The target is 2-C-methyl-D-erythritol 4-phosphate cytidylyltransferase from Gammaproteobacteria; the sequence used here may be one domain of it.

Target sequence: MNNKVWAVVPAAGIGSRMQADRPKQYLILNNQPVIVHSLQRLISHPLIEGVVVALSANDPYWPSLNLPSHWPIHTTLGGEHRADSVSNALEFLKNLTQRDPWVLVHDAARPCIRHSDIDSMLQQLSDDPVGGILGVPLSETIKRVNADNTIEATVDRTGLWRASTPQMFRLRGLAEALTQAKQCNINVTDEASAMEFMGLVPKMVAGHADNIKITLPQDLALAALFLQQQNNGEAA

Starting binder, 70 residues: SKISEEEFFAERRRELEEAVARGENPEVARFLIAKRALVSLADRRGMQVPIIEYDDTAEELERRAREILR

Co-folded model of the target and the binder:
């Protein structure tokens, strides 16, 4: 019960890889922006004390979200890369607490995260010296492809996993790892890789395949189906 | 299961007063207190952890707690 945790949501991306006219986290899913679903899933978890959201300086969508005023959400300025946004949010959180809580770093565009997957992470990682990340084993045949689009090889997928979020680490250890990676000009793509850079060994926690990331508008229909199934209690 | 509704909510009010004294936003604190209390009550009764919806307020969570206490 005294294992209160915080969440961090990097949301400063402008969505340049999307073909939509707005960032993917602001696409509409079931009449609410995707990020609102992701925040709701975090806020509604019994052990999450609050969320720090890192935003771009000129984010024109956030002010119009009309989020409930009672949600424990804080905002801070993000940075050039996702890792900078996470680092800024962790520094903001250091100003809110003298303790070293667990932090769940979660993608703004993953609206379908289950509480049972968060529970599994907390159960498996709360006594771990490092922490870990959510993911699922690869279930598809994986090919390595050459620049000319010919197949080089079928990859042995034994032990290969699709990494996702949340990624769960202690506040101060993660902040240090990100700082060190940046000082060494290492552009990490996730929190686990910053910890790996420090010589630490994060754990992998198995989650559900419905924790998809919205990357294209067509992912919205799939996410809507997953939310419907989860809210009916059939897939939870 | 022996705790009365009156005792349960008297403790929630005390928690809220302490949170406000620490400088916390009262509306946020009431929501967090209600969330923790509802979850703890459901757990002690062997019930599933309640689903909290987008528009659930502290008042709604408190209402659900009253239903469990009855």
């Amino acid at each position: 019960m005294n294992n209160k945790v915080w969440a961090v949501v990097p949301a400063a991306g402008i969505g340049s890889r999307m073909q939509a006219d707005r960032p993917k986290q602001y696409l509409i899913l079931n009449n609410q922006p995707v990020i609102v679903h992701s925040l709701q899933r975090l806020i509604s978890h019994p052990l999450i004390e609050g969320v720090v959201v890192a935003l771009s300086a000129n984010d024109p969508y956030w002010p119009s979200l009309n989020l409930p005023s009672h949600w424990p959400i804080h905002t801070t300025l993000g940075g050039e890369h996702r890792a900078d946004s996470v680092s800024n949010a962790l520094e903001f959180l250091k100003n809110l607490t003298q303790r070293d809580p667990w932090v769940l770093v979660h993608d703004a565009a993953r609206p379908c995260i289950r509480h049972s997957d968060i529970d599994s992470m907390l159960q498996q990682l709360s006594d771990d010296p490092v922490g870990g990340i959510l993911g699922v084993p690869l279930s598809e045949t994986i090919k390595r492809v050459n620049a000319d689009n010919t197949i080089e090889a079928t990859v042995d997928r034994t032990g290969l996993w699709r990494a996702s979020t949340p990624q769960m680490f202690r506040l101060r250890g993660l902040a240090e790892a990100l700082t060190q990676a940046k000082q060494c000009n290492i552009n990490v793509t996730d929190e686990a890789s910053a910890m790996e850079f420090m010589g630490l060994v994060p754990k992998m926690v198995a989650g559900h395949a419905d924790n998809i990331k919205i990357t294209l508008p067509q992912d919205l229909a799939l996410a809507a189906l997953f939310l419907q199934q989860q809210n009916n209690g059939e897939a939870a | 299961s022996k705790i009365s509704e009156e005792e349960f909510f008297a403790e929630r009010r005390r928690e809220l007063e302490e949170a406000v004294a620490r400088g916390e936003n009262p509306e946020v604190a009431r929501f967090l207190i209600a969330k923790r209390a509802l979850v703890s009550l459901a757990d002690r009764r062997g019930m599933q952890v309640p689903i909290i919806e987008y528009d659930d307020t502290a008042e709604e969570l408190e209402r659900r707690a009253r239903e469990i206490l009855r």

The structures are computed, and every effect described below is a structure prediction model's score of the interface, with no experiment behind it.

The first mutant carries two replacements, E27N and F31M, both on the binder's second helix. In the parent sequence, E27 hydrogen-bonds to the target's S69 and lies against S69 and H70, while F31 sits on the target's I43, H70 and P72. With both changes in place, predicted affinity falls sharply. The model no longer settles on a placement for the binder, so there are no new contacts to read. One plausible reason is that N27 is shorter and uncharged while M31 lacks an aromatic ring, but the pair was changed together and the blame cannot be divided. The parent sequence stays as it was.

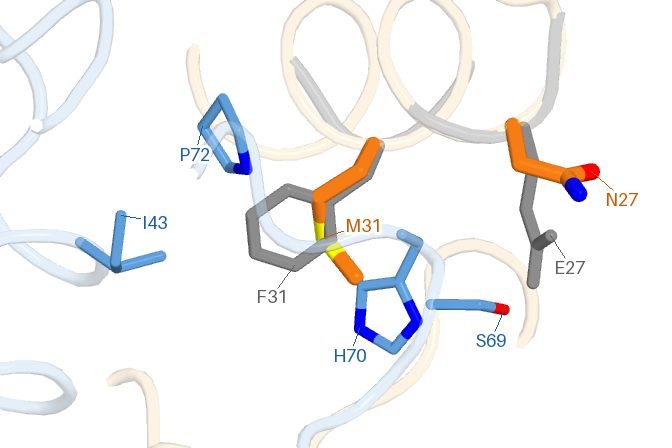
E27N and F31M laid onto the parent's pose, with the old side chains in gray, the new ones in orange and the target's I43, S69, H70 and P72 in blue. The close-ups each come from a single predicted structure, whose polar contacts are dashed; the discussion ignores those that don't recur across predictions.

The second mutant combines K2R and V39P. K2 lies in a loop near the start of the binder and has no steady contact with the target; V39 is in helix 2 and rests on the target's P46. The modelled interaction becomes much weaker, and again no reliable placement emerges. Proline fits poorly inside a helix, so V39P may disturb the very segment that carries much of the interface, although K2R came with it. Neither replacement is kept.

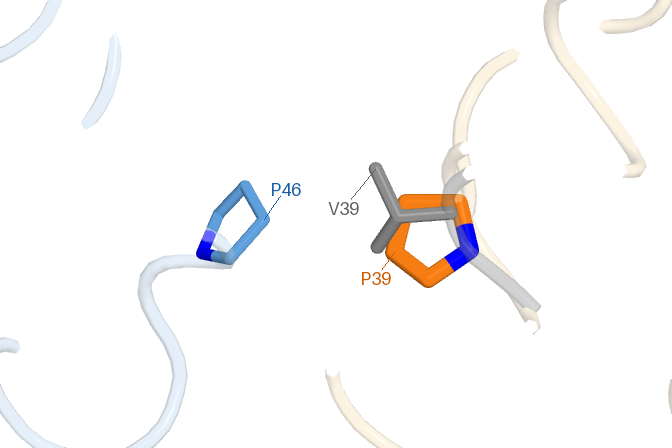
V39P laid onto the parent's pose, beside the target's P46.

V28R and K35V come next, both in helix 2. The binder's V28 packs against the target's H70 and P72. K35 reaches further: its side chain hydrogen-bonds to the backbone of the target's I43, H45 and I48, and also lies along P46. This mutant is predicted to bind far more weakly than the parent sequence, and its position on the target is left unresolved. The two replacements put a charge where a small nonpolar side chain was and remove one where hydrogen bonds were made, so either or both could be responsible. The parent sequence is unchanged.

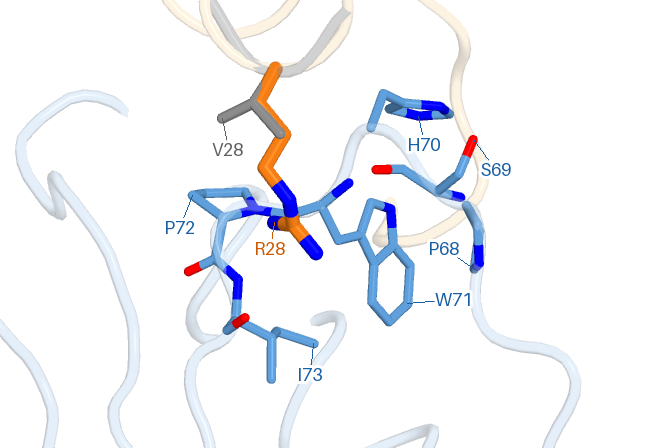
V28R laid onto the parent's pose, near the target's P68, S69, H70, W71, P72 and I73.

A single replacement follows, L32A. L32, one helix position after F31, packs on the target's E49 and P72. Shortening it is expected to reduce affinity greatly, and the model finds no dependable pose from which to read contacts. Alanine offers much less nonpolar surface than leucine, which probably leaves this part of the interface poorly filled. L32 remains.

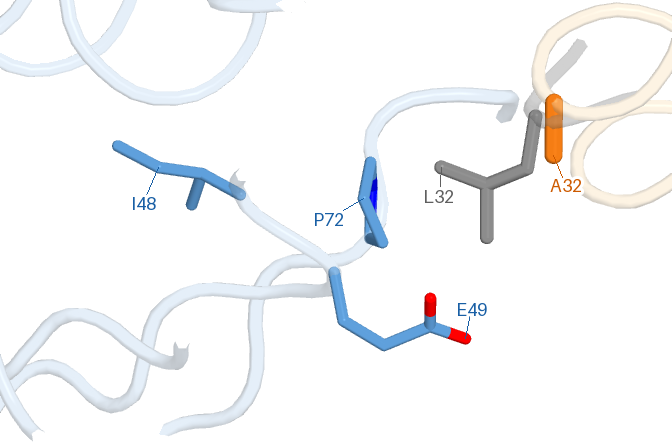
L32A, with the target's I48, E49 and P72.

In the mutant with F31M and L32K, two neighbors on helix 2 change at once. F31 covers the target's I43, H70 and P72, and L32 covers E49 and P72. Predicted affinity drops steeply, with no trustworthy placement to examine. An aromatic ring is lost and a charge enters a nonpolar contact, and either could plausibly hurt; the pair does not show which matters more. The parent sequence carries on without them.

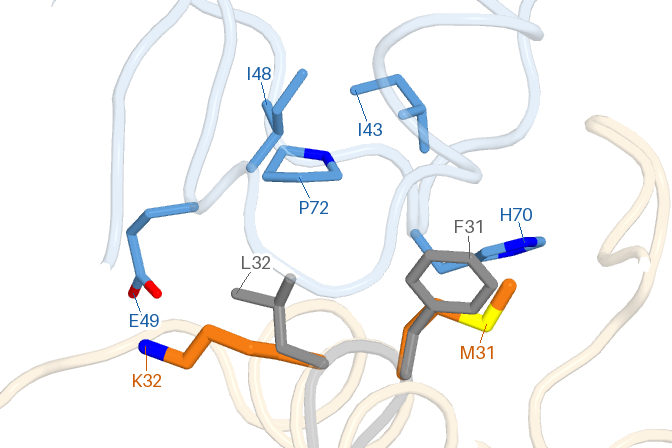
F31M and L32K laid onto the parent's pose, with the target's I43, I48, E49, H70 and P72.

V28L and L32M are gentler on paper, since every side chain involved is nonpolar. In the parent sequence V28 meets the target's H70 and P72, and L32 meets E49 and P72. Even so, the modelled interaction gets very much weaker, and the complex is not placed with any certainty. Polarity hardly changes here, so the likelier problem is fit: leucine is larger than valine, and methionine is longer and more flexible than leucine. Which of the two matters remains open, and both are dropped.

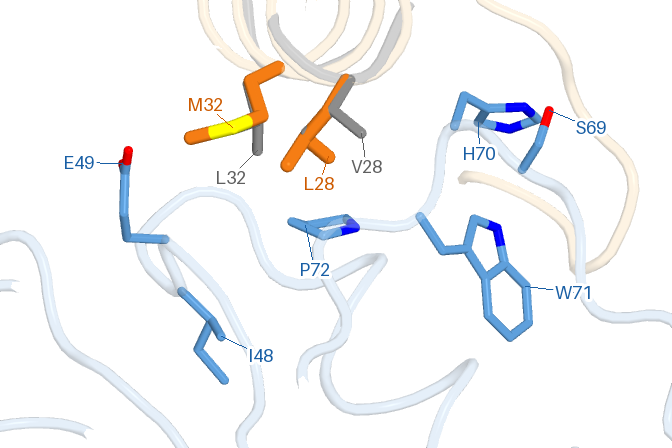
V28L and L32M laid onto the parent's pose, with the target's I48, E49, S69, H70, W71 and P72.

L32M returns in another mutant, this time alongside S40D. L32 has the same contacts with the target's E49 and P72, whereas S40, further along helix 2, has no steady contact with the target. The combination is predicted to bind much more weakly, and no settled pose accompanies it. Methionine's looser shape is a possible cause at position 32, but the new negative charge at position 40 cannot be excluded. The parent sequence keeps L32 and S40.

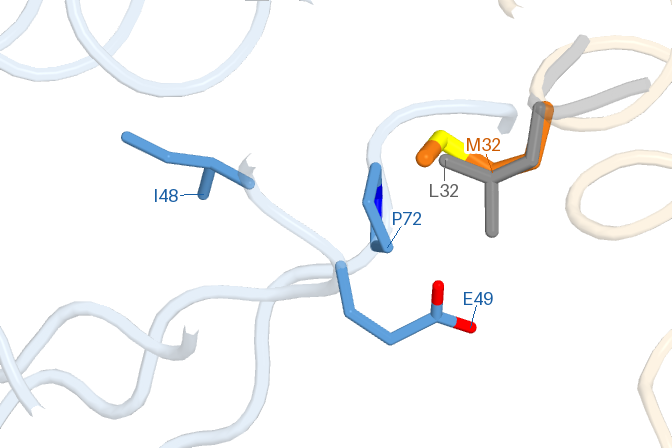
L32M, with the target's I48, E49 and P72.

R36L replaces a charged residue of helix 2 with a nonpolar one. The binder's R36 forms a salt bridge with the target's E49, though it also sits close to the target's K4, which has the same positive charge. A large fall in predicted affinity results, and the model cannot fix the binder in place. Leucine cannot pair with E49, and losing that attraction may outweigh any relief from being near K4. R36 is retained.

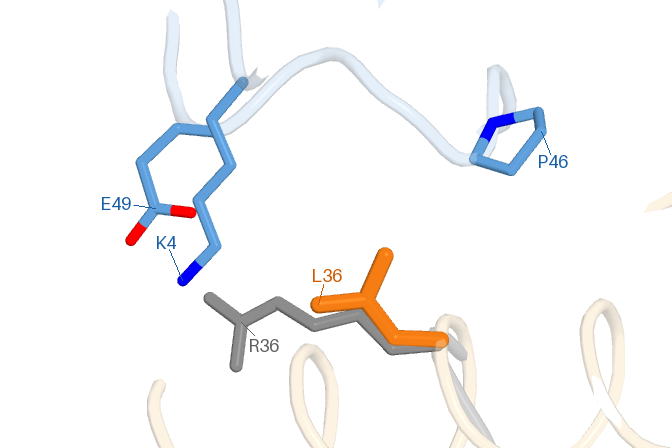
R36L laid onto the parent's pose, near the target's K4, P46 and E49.

E27K reverses a charge at the position that hydrogen-bonds to the target's S69 and packs on S69 and H70. The mutant is predicted to bind more weakly than the parent sequence, a clear loss but a smaller one than those before it. Its contacts cannot be read, because the pose is uncertain. A positive charge is probably a poorer neighbor for H70, a residue that can itself become positively charged. E27 stays.

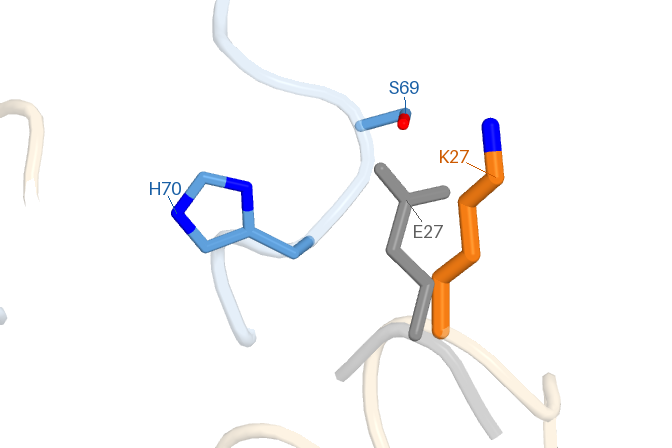
E27K, with the target's S69 and H70.

The following mutant pairs K2R with F31W. K2 makes no steady contact with the target, and F31 packs on the target's I43, H70 and P72. Here predicted affinity rises, and both replacements become part of the parent sequence. W31 keeps all three of F31's contacts, while R2, like K2, touches nothing steadily. Elsewhere, the backbone of the binder's Y54 gains hydrogen bonds to the target's H70 and W71, while Y54 stops packing on P68 and I52 stops packing on S44. Tryptophan's larger aromatic surface may cover the same patch more fully, although R2's share in the gain is unknown.

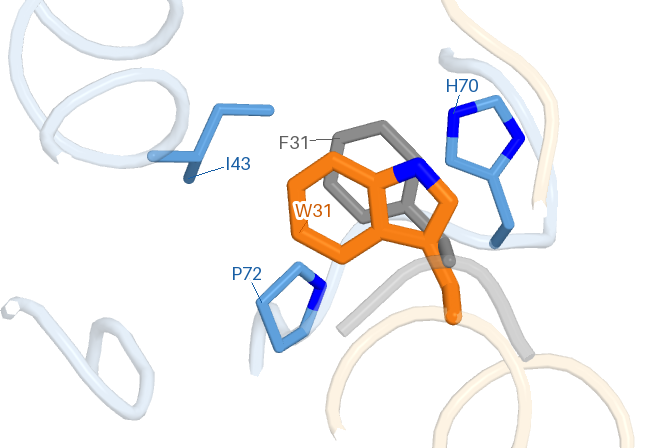
F31W, with the target's I43, H70 and P72.

K35Q is made in this new parent sequence, which carries R2 and W31. K35's side chain hydrogen-bonds to the backbone of the target's I43, H45 and I48 and packs on P46. The replacement is expected to reduce affinity severely, and it leaves no firm pose to inspect. Glutamine is polar too, but it is shorter and has no charge, so it may not sustain the same set of hydrogen bonds. K35 is kept.

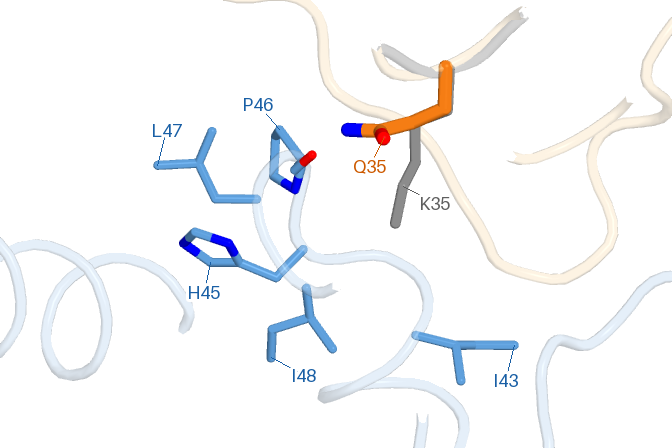
K35Q laid onto the parent's pose, with the target's I43, H45, P46, L47 and I48.

L32K now appears by itself. L32 packs on the target's E49 and P72, and lysine brings a positive charge next to the negative E49. The modelled interaction nevertheless weakens greatly. This time the contacts are visible: K32 does form a salt bridge with E49 and still packs on P72, but the binder shifts on the target and the backbone hydrogen bond from Y54 to H70 disappears. Placing a charge in a largely nonpolar contact probably costs more than the salt bridge returns. The parent sequence keeps L32.

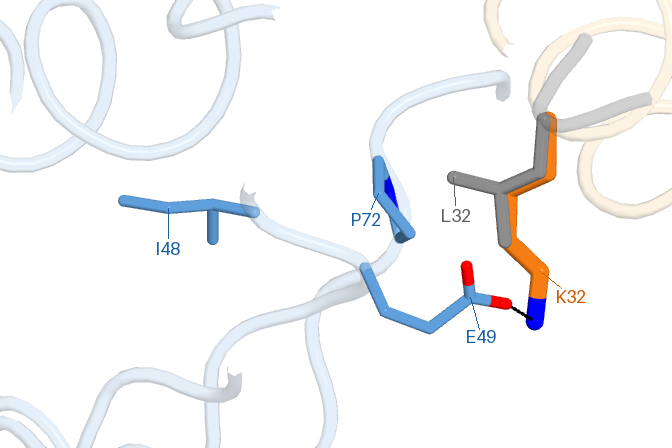
L32K, with the target's I48, E49 and P72.

V39A trims the helix 2 residue that rests on the target's P46. The smaller side chain is predicted to bind more tightly, so A39 joins R2 and W31 in the parent sequence. A39 still packs on P46, and the binder's K35 now also packs on the target's S44 and H45. There are costs as well: V49 leaves P46, Y54 leaves Q40 and loses its backbone hydrogen bond to H70, and the binder's E24 comes close to E49, which has the same charge. Less bulk at position 39 may let K35 lie more snugly against the target.

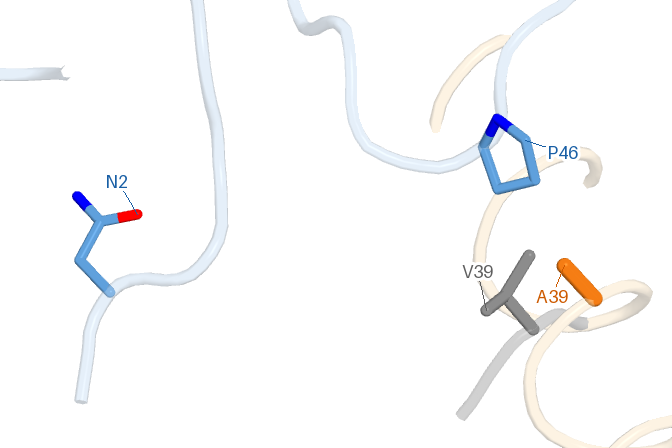
V39A, with the target's N2 and P46.

E27Q and V49W are combined in the next mutant. E27 hydrogen-bonds to the target's S69 and packs on S69 and H70; V49, in a loop, only grazes P46. Predicted affinity falls, though not drastically. Q27 keeps the hydrogen bond to S69 but loses the packing, while W49 packs on both P46 and L47, and E24 moves out of E49's reach. The larger contact at position 49 does not rescue the pair, perhaps because glutamine lacks glutamate's charge beside H70, but the two effects are not separated. Neither change is carried forward.

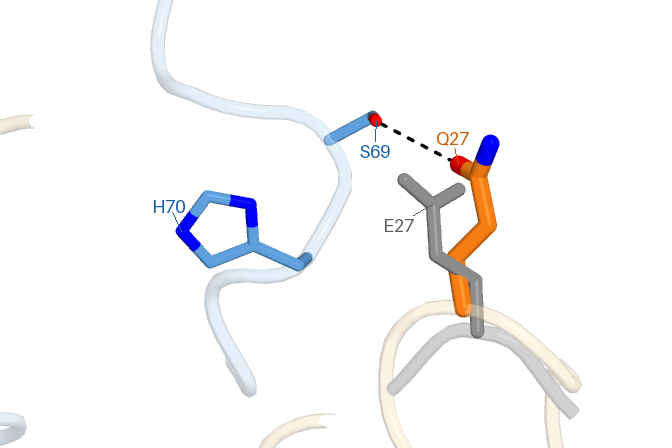
E27Q, with the target's S69 and H70.

D56N changes a loop residue whose backbone, not its side chain, hydrogen-bonds to the target's H70. The result is a very large predicted loss of affinity, even though N56 makes the same backbone hydrogen bond. The listed contacts do not explain this. The two side chains are similar in size and differ mainly in charge, so the negative charge may matter in a way those contacts miss. D56 remains.

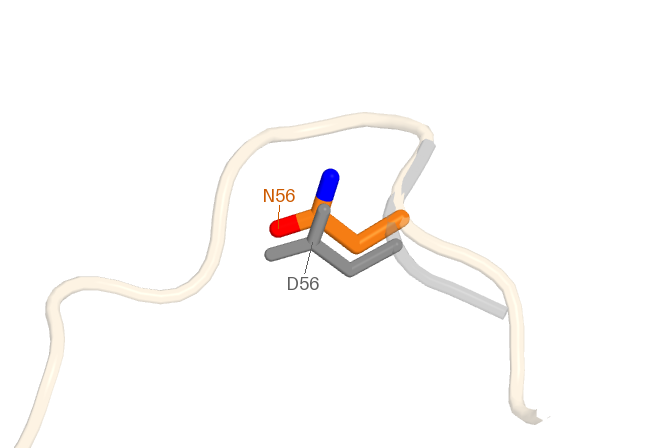
D56N, with no target residue close enough to be drawn.

T57D alters the neighboring loop residue, which comes only just within reach of the target's H70. This replacement is predicted to enhance affinity, and D57 enters the parent sequence. The contact with H70 stays as slight as before, and the binder's R36 even loses its salt bridge with E49. Nothing in the contacts accounts for the gain.

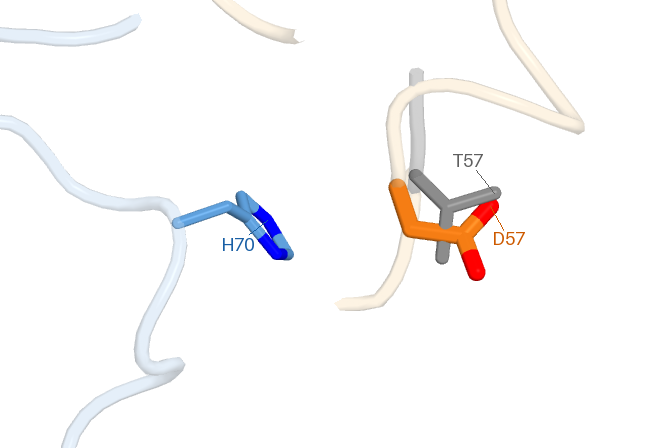
T57D, with the target's H70.

The best design overall therefore carries K2R, F31W, V39A and T57D, and is predicted to bind far more tightly than the starting binder.

Final binder: SRISEEEFFAERRRELEEAVARGENPEVARWLIAKRALASLADRRGMQVPIIEYDDDAEELERRAREILR

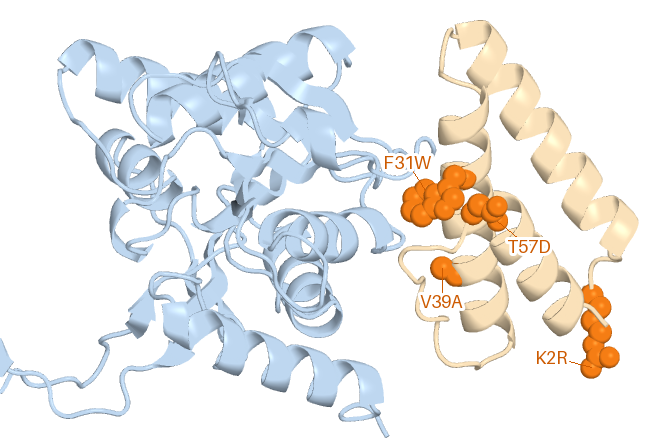
The whole final complex, with the target in pale blue, the binder in pale orange and the side chains that differ from the start as orange spheres.

Taken together, the predictions favor a binder that lays helix 2 across this target and supports it with the loop around positions 52 to 56. Position 31 wants a broad aromatic side chain over the target's I43, H70 and P72; tryptophan is in the best design, although it arrived with K2R, and methionine was seen only in losing pairs. Position 32 wants leucine against E49 and P72. Alanine and lysine each fail there alone, and methionine fails in two pairs, so a salt bridge to E49 is no substitute for a good nonpolar fit.

Position 35 needs lysine, whose side chain hydrogen-bonds to the target's backbone at I43, H45 and I48. Position 27 favors glutamate beside S69 and H70: lysine alone is worse, and the uncharged replacements lose in company. Valine at 28 is the safer choice, though arginine and leucine were tested only in pairs. Position 36 favors arginine over leucine, yet the best design lacks the salt bridge to E49, so that bridge cannot be the whole reason.

Near P46, position 39 does well with a small residue such as alanine, while proline is best avoided in the helix, with the caveat that it was tested beside K2R. In the loop, aspartate is favored at both 56 and 57, for reasons the contacts leave open. The broader lesson is that an added contact or salt bridge is not enough by itself: a replacement must also preserve the fit of the helix around it.